The target was a bacterial protein containing a VOC (vicinal oxygen chelate) domain. Its binding site comprised a few strand residues and the surrounding loops, including the C-terminal tail.

Target sequence: MERVTGIGGVFFRAKDPQALGRWYAEHLGVTEVPTSYGGAAWEQEAGVTVFAPFPADSDYFRRPEQQWAINFRVRDLDAMVAQLRGADIEVQVHDEVYPNGRFAELVDPEGTPIQLWEPMEPSVTD

The starting minibinder had 66 residues and two helices joined by a loop: GREPTEAQVLRAFRRLKQRLREIYQRLYGGRKNFDDDLQVAIAFLLSVWQYKYPEFADQLREVAKQ

In silico complex, binder last:
Amino acid sequence: MERVTGIGGVFFRAKDPQALGRWYAEHLGVTEVPTSYGGAAWEQEAGVTVFAPFPADSDYFRRPEQQWAINFRVRDLDAMVAQLRGADIEVQVHDEVYPNGRFAELVDPEGTPIQLWEPMEPSVTD
Amino acid sequence: GREPTEAQVLRAFRRLKQRLREIYQRLYGGRKNFDDDLQVAIAFLLSVWQYKYPEFADQLREVAKQ
Repeated sequence: MERVTGIGGVFFRAKDPQALGRWYAEHLGVTEVPTSYGGAAWEQEAGVTVFAPFPADSDYFRRPEQQWAINFRVRDLDAMVAQLRGADIEVQVHDEVYPNGRFAELVDPEGTPIQLWEPMEPSVTD
Repeated sequence: GREPTEAQVLRAFRRLKQRLREIYQRLYGGRKNFDDDLQVAIAFLLSVWQYKYPEFADQLREVAKQ
């Protein structure tokens, strides 16, 4: 049986798509959609992606109208947080180091919540 | 080093699942969405461990359900 091999795109509405696309590229390294077919698209590193439906009445989402949440993997959360704060972007780092990794929260310029995740490498000694 | 056995992997995963539950109970105990939030956190942990130890994926899933 044929099956999907990954998420090929994330699409969402924006008040100013050009400005927002530049923001994501500049601060998170998400390459903007090419303006020509010869341009490069954002290419993700291989890794775990969690795809999880929640109950319709879940409180997990920060806004009640929110249907999707985006979580970006990062290799080095401390470095990413320092970079964002150096650009005057507020970032809330979770004090807890969880067994599945470290997390931080921020919002994009239009108020869309973003979660950052540095996965914890599995080890049988922990 | 030596390759971990199934027993070692499942024991370590079970221990981390329990730590995760304890963390969530301390931080979010009493919230109405506690069970949903914990289930997502366990799914994150399970996914990372299944990626590292795909040969034990079914066994890890069973431990995650316990």

All structures and binding outcomes here were computed, and none was measured. Each mutant was compared with its parent, the best design up to that point.

## Mutant 1

Q8→D/L27→A was expected to hurt binding. In the first helix, L27 had rested against target E96 and Y98. Alanine lost both contacts, and binder Y28 lost its hydrogen bond to Y98. Although D8 sat more firmly against target V124, this probably could not offset the lost packing.

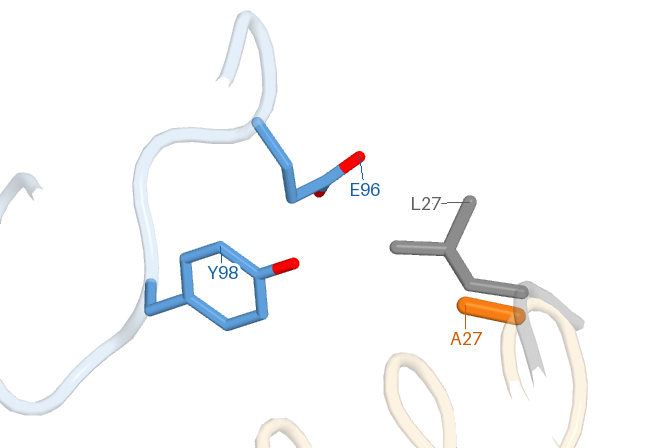
L27→A beside target E96 and Y98, with the old side chain gray, the new one orange and the target's residues blue. Throughout, dashed lines are the polar contacts of just the one model drawn; the text counts only contacts that most of the models share.

## Mutant 2

K52→I was predicted to be harmful. This second-helix lysine had formed a salt bridge with target E121 and lain against P122. Isoleucine cannot pair with a carboxylate, a plausible cause, although the mutant could not be placed reliably on the target.

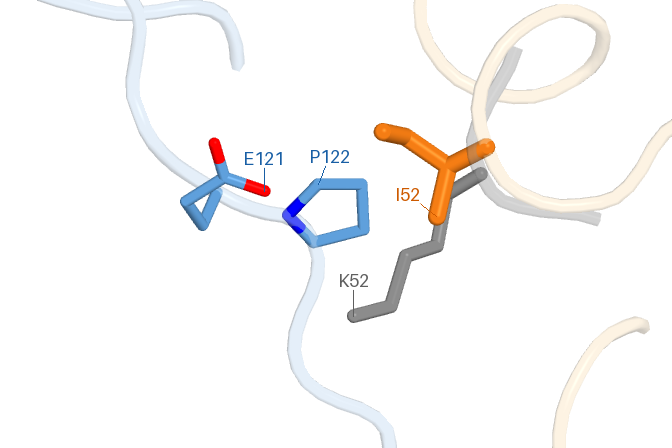
K52→I with target E121 and P122.

## Mutant 3

A12→F/L45→S was expected to hurt. A12 had touched target V124, while L45 had covered target P99 and N100. The resulting complex was too uncertain to interpret, so either added bulk at 12 or lost hydrophobic surface at 45 could have been responsible.

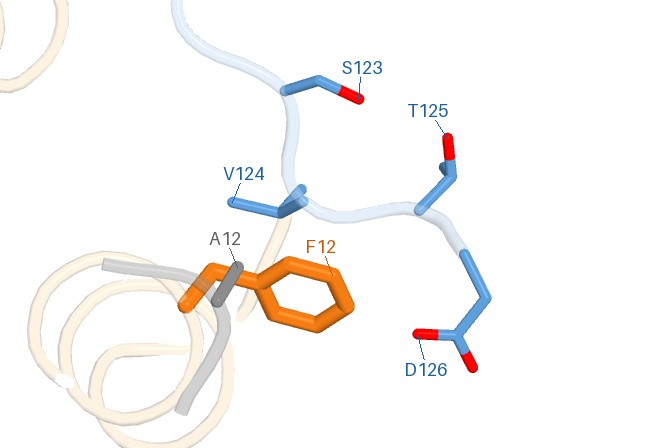
A12→F near target S123, V124, T125 and D126.

## Mutant 4

F44→M was predicted to be helpful. In the middle of the second helix, phenylalanine had contacted target V50, N100 and W117. Methionine kept V50 and W117 and reached F103 in place of N100. Its flexible, nonpolar chain may have fitted this aromatic patch more easily than a rigid ring. This mutant became the parent.

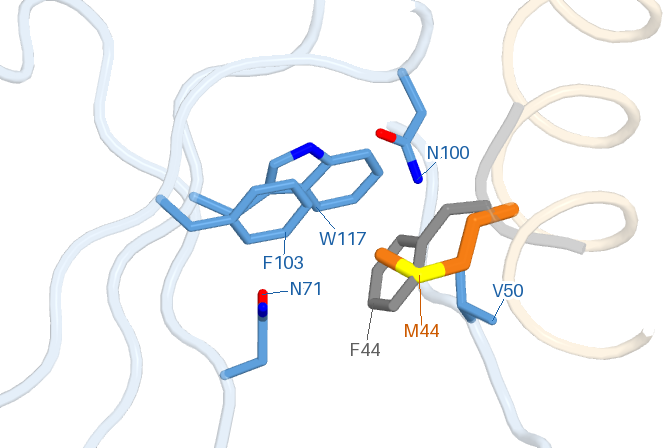
F44→M among target V50, N71, N100, F103 and W117.

## Mutant 5

N33→H/S47→G was expected to help, and both edits were kept. In the parent's loop, N33 had hydrogen-bonded to the backbone of target D57. Histidine also bonded to D57 and laid its ring against that residue and P55. Position 47 only grazed the target before and after, making histidine the likelier contributor, though it was not tested alone.

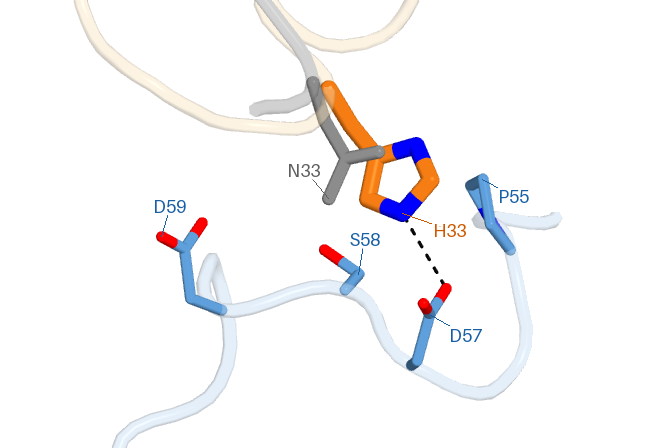
N33→H beside target P55, D57, S58 and D59.

## Mutant 6

L16→D/M44→F was predicted to be harmless but no improvement, and the parent stayed. Aspartate still touched target P99, as leucine had, and phenylalanine added target N71 to methionine's contacts. Binder R15 gained hydrogen bonds to the target's tail, while binder R19 and L27 lost contact with P99 and Y98, respectively. Gains and losses may have cancelled.

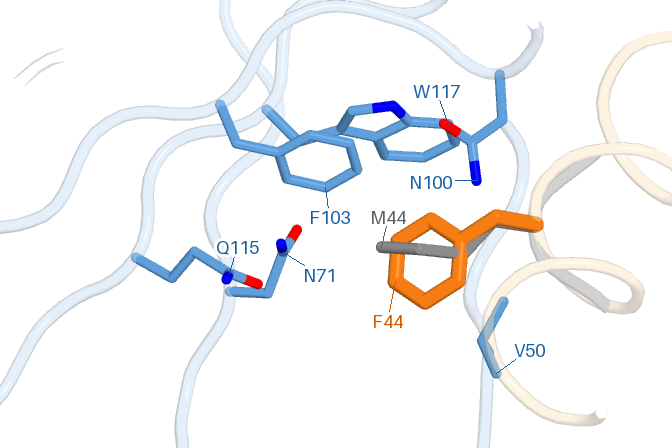
M44→F among target V50, N71, N100, F103 and W117.

## Mutant 7

The prediction for A12→Q/D37→E was that it would help. D37, early in the second helix, had sat near the like charge of target D59. The longer glutamate lay against target Y60 instead, plausibly easing repulsion, and binder K32 gained a backbone hydrogen bond to D59. Q12 kept alanine's contact with target V124. Both edits were carried forward.

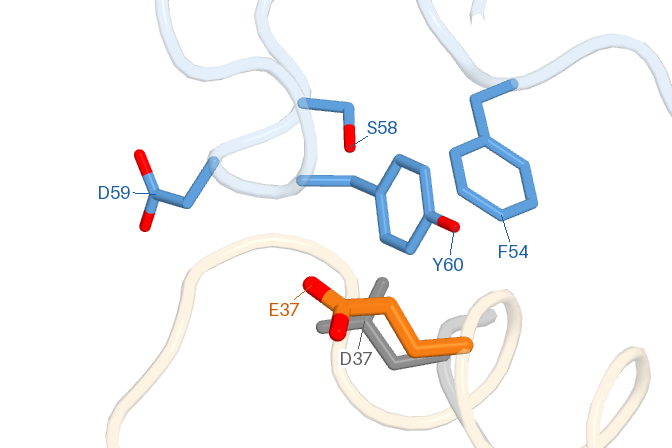
D37→E near target F54, S58, D59 and Y60.

## Mutant 8

V48→E/Y51→R was predicted to be helpful. Binder V48 had touched target W117 and P122, and glutamate extended this to target V48 and P119. Y51 had only brushed target A46, whereas arginine lay along target G47 and V48. Both long side chains seemed useful for their reach, since neither formed a salt bridge with the target. The pair entered the parent.

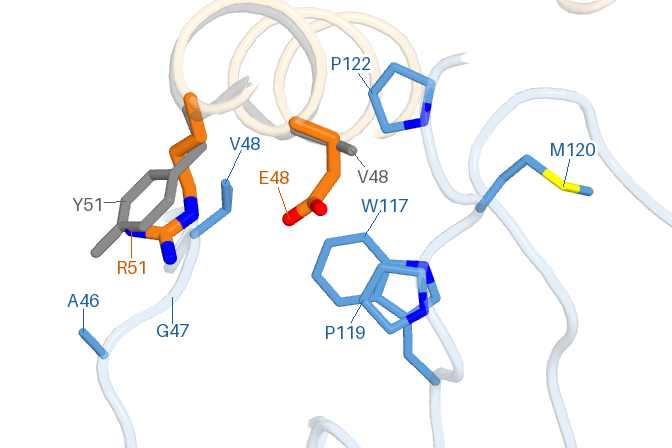
Binder V48→E/Y51→R with target A46, G47, V48, W117, P119 and P122.

## Mutant 9

M44→K/Y53→F was expected to hurt badly. Methionine had nestled against target F103 and W117, but lysine made no lasting contact. Position 53 lost only a faint touch on the target's tail. The cost of bringing a charge into a hydrophobic patch was the likelier explanation.

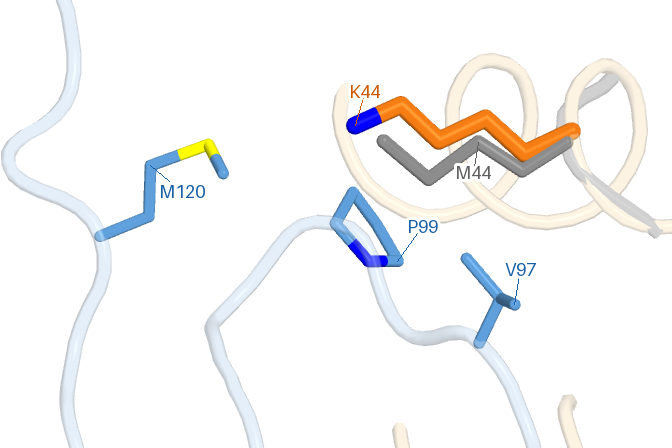
M44→K, with the old binder overlaid on the new pose, and target V97, P99 and M120.

## Mutant 10

A41→L/M44→Y was predicted to be very harmful. L41 preserved the backbone hydrogen bond to target N100, while tyrosine touched target V50, N100 and W117 but missed F103. In the first helix, I23 lost target P99, and Y24 and Y28 lost target Y98. Added bulk on the second helix may have displaced the first.

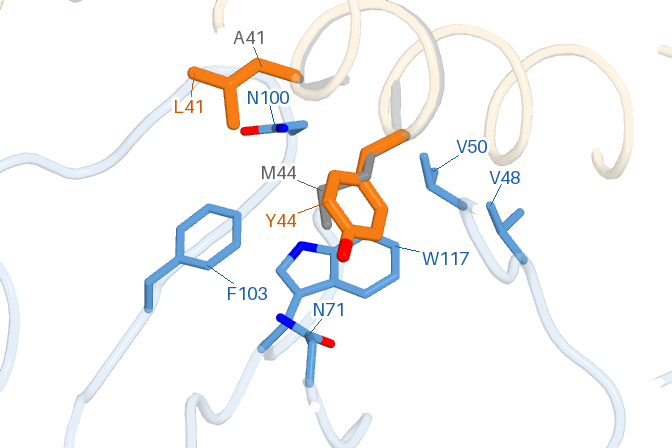
A41→L/M44→Y with target V50, N71, N100, F103 and W117.

## Mutant 11

R26→M/H33→E was expected to hurt severely. Methionine gave up the salt bridge to target E96. Glutamate abandoned histidine's contacts with target P55 and D57 and sat near D59, from which binder R31 and K32 disengaged. Both edits made the binder more negative opposite acidic residues, a likely source of the penalty.

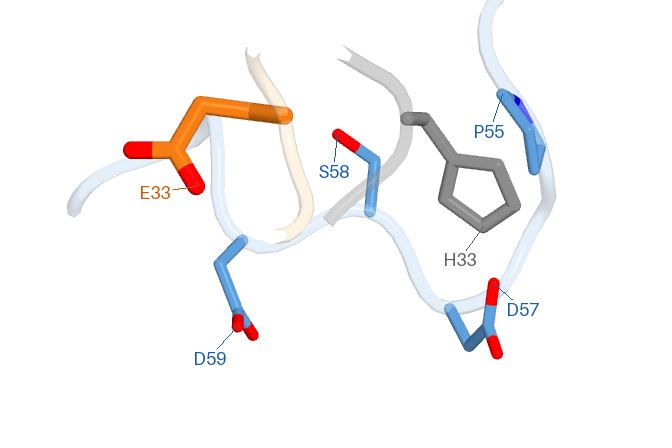
H33→E beside target P55, D57, S58 and D59.

## Mutant 12

For L27→W/R51→Y, the prediction was strongly harmful. Tryptophan hydrogen-bonded to target E96 but lost leucine's packing against E96 and Y98. Tyrosine failed to hold arginine's contacts with target G47 and V48. One new hydrogen bond apparently could not replace close fit at two sites.

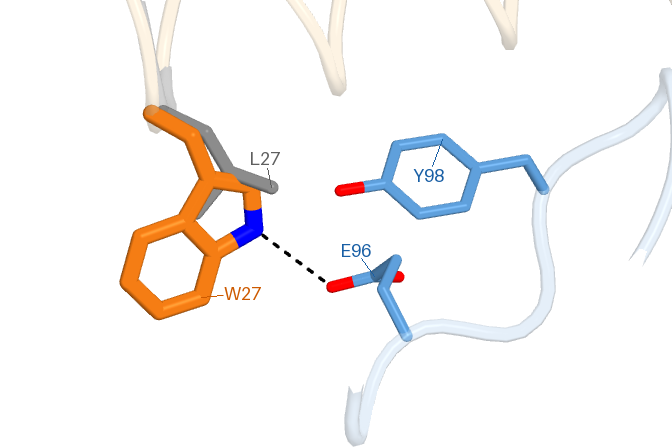
L27→W beside target E96 and Y98.

## Mutant 13

R19→Q/A41→L was expected to hurt. Glutamine only skimmed target P99, where arginine had rested, and L41 retained the backbone bond to target N100. Binder I23, Y24 and Y28 lost the same contacts as in mutant 10. Their shared edit suggested that leucine at 41 unsettled the first helix, though it was never isolated.

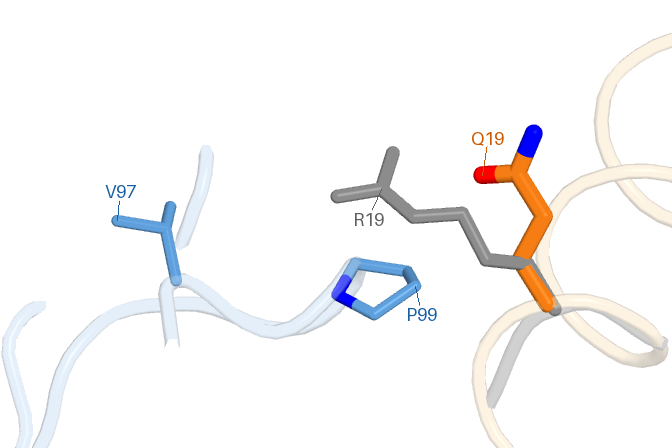
R19→Q near target V97 and P99.

## Mutant 14

V40→L/W49→F was predicted to be harmful. Leucine touched target V50 and F54 just as valine had. Tryptophan had spanned target P122, S123 and V124, but phenylalanine reached only P122, and binder E48 lost target W117. Reduced coverage of the tail may have outweighed new hydrogen bonds to it from binder Q12 and K52.

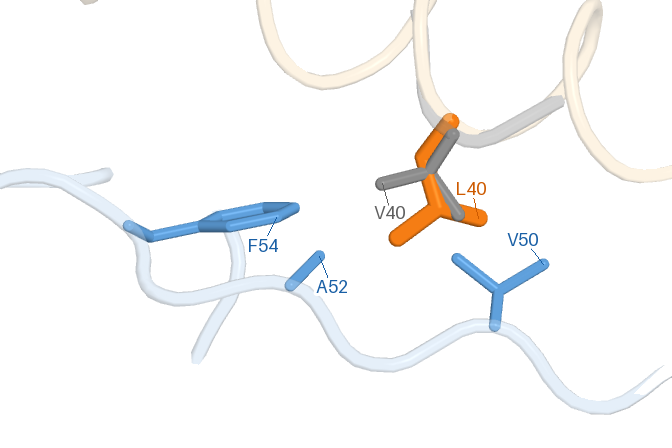
V40→L with target V50, A52 and F54.

## Mutant 15

E48→P was predicted to be harmless, with no gain, and was not kept. Proline held target V48 and P122 but lost W117 and P119, while binder K52 gained a hydrogen bond to the P122 backbone. Glutamate's charge thus appeared dispensable. The contacts did not explain why a helix-straining residue was tolerated.

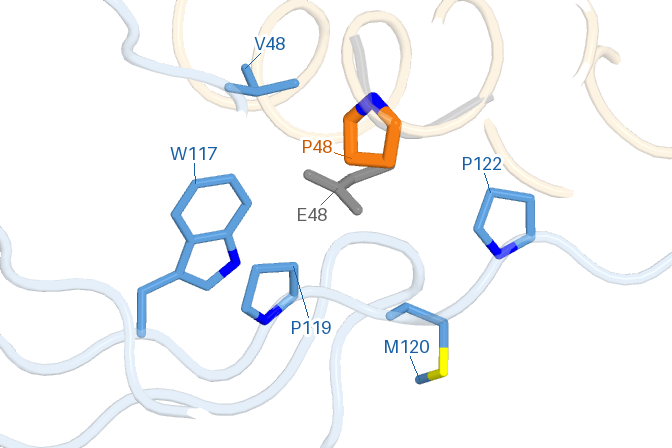
E48→P among target V48, W117, P119 and P122.

## Mutant 16

R31→K/R51→Y was expected to hurt. In the loop, lysine kept the charge but not arginine's close contact with target D59, and binder K32 lost its backbone bond there. Y51 again failed to engage target G47 and V48. Either the loosened loop or the loss at 51 could have mattered.

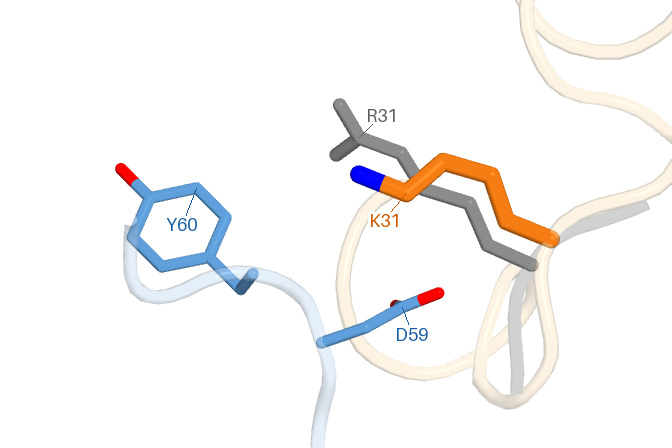
R31→K beside target D59 and Y60.

## Mutant 17

L27→I was expected neither to help nor to hurt, so leucine stayed. Isoleucine preserved the packing against target E96 and Y98. Since alanine and tryptophan had both lost it, this position seemed to suit a medium-sized aliphatic side chain.

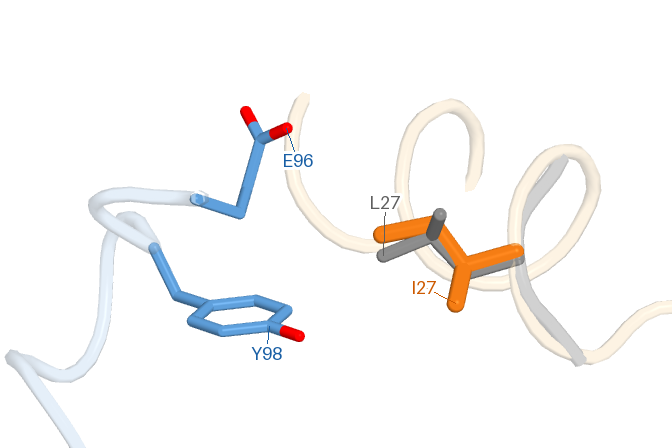
L27→I beside target E96 and Y98.

## Mutant 18

The prediction for R19→K was harmless, without benefit, and the parent stayed. Lysine lay against target P99 as arginine had. Both offer a long hydrocarbon stem, which may explain why they held a contact that the shorter glutamine barely made.

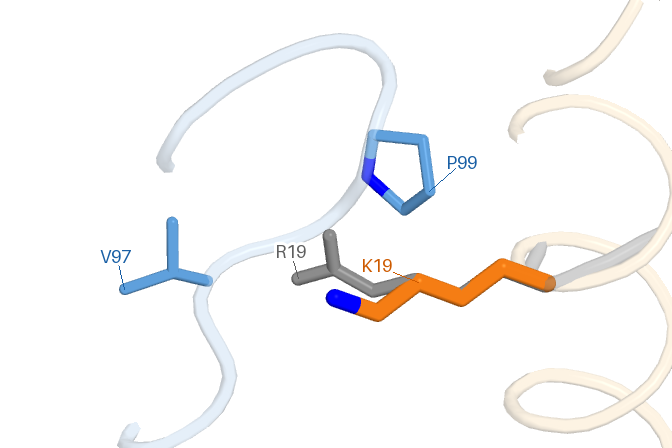
R19→K near target V97 and P99.

## Mutant 19

L16→F/E48→A was predicted to be harmful. Phenylalanine retained leucine's contact with target P99. Alanine kept only target P122, losing V48, W117 and P119, and binder R51 came away from target G47 and V48. Unlike proline, alanine may have been too small to support this end of the interface, though F16 could have contributed.

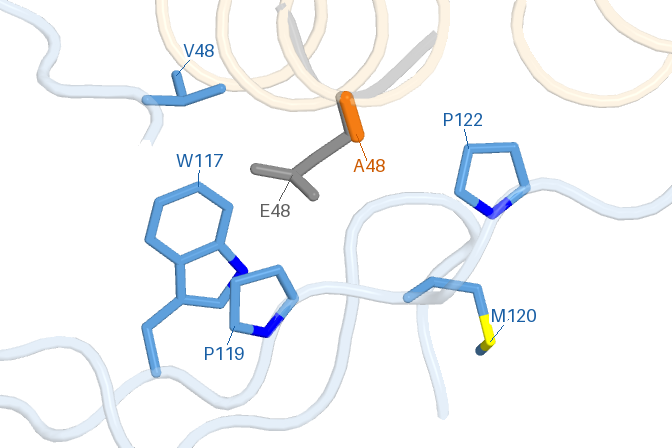
E48→A among target V48, W117, P119 and P122.

## What the target wants

Mutant 8 was the best design overall, combining A12→Q/N33→H/D37→E/F44→M/S47→G/V48→E/Y51→R. It was predicted to bind far better than the starting design, with a confidently modelled interface.

Final sequence: GREPTEAQVLRQFRRLKQRLREIYQRLYGGRKHFDDELQVAIAMLLGEWQRKYPEFADQLREVAKQ

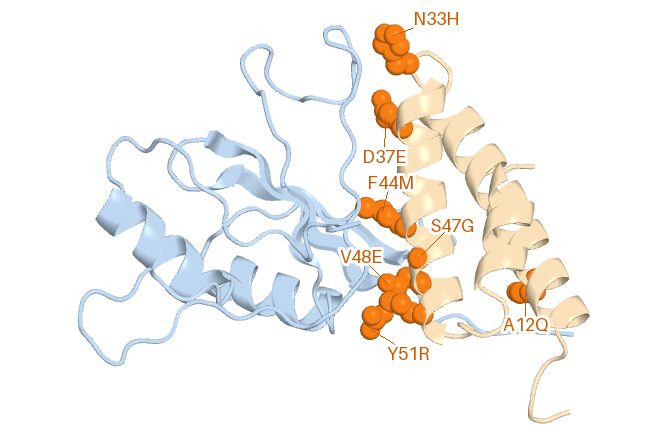
The final complex, with the target pale blue, the binder pale orange and the side chains changed from the start as orange spheres.

The predictions favored a nonpolar centre, with binder M44 against target F103 and W117 and binder L45 against P99 and N100. Along the first helix, L20, I23, Y24 and Y28 engaged target Y98. Binder position 27 suited leucine or isoleucine, and position 19 arginine or lysine.

At the edges, the predictions favored basic residues facing target acids, binder R26 at E96 and K52 at E121. The target's acidic loop was best met by binder R31, K32, H33 and E37. Near the end of the second helix, the preferred combination was glutamate or proline at 48, tryptophan at 49 along the target's tail, and arginine at 51 against target G47 and V48.

Apart from F44→M and the loss of K52, most of these gains and penalties came from paired edits, so individual causes remained inferred. With that caution, the predictions argued against lysine or tyrosine at binder position 44, bulk at 41, a very small or very large residue at 27, alanine at 48, tyrosine at 51, and an acid at 33 beside target D59.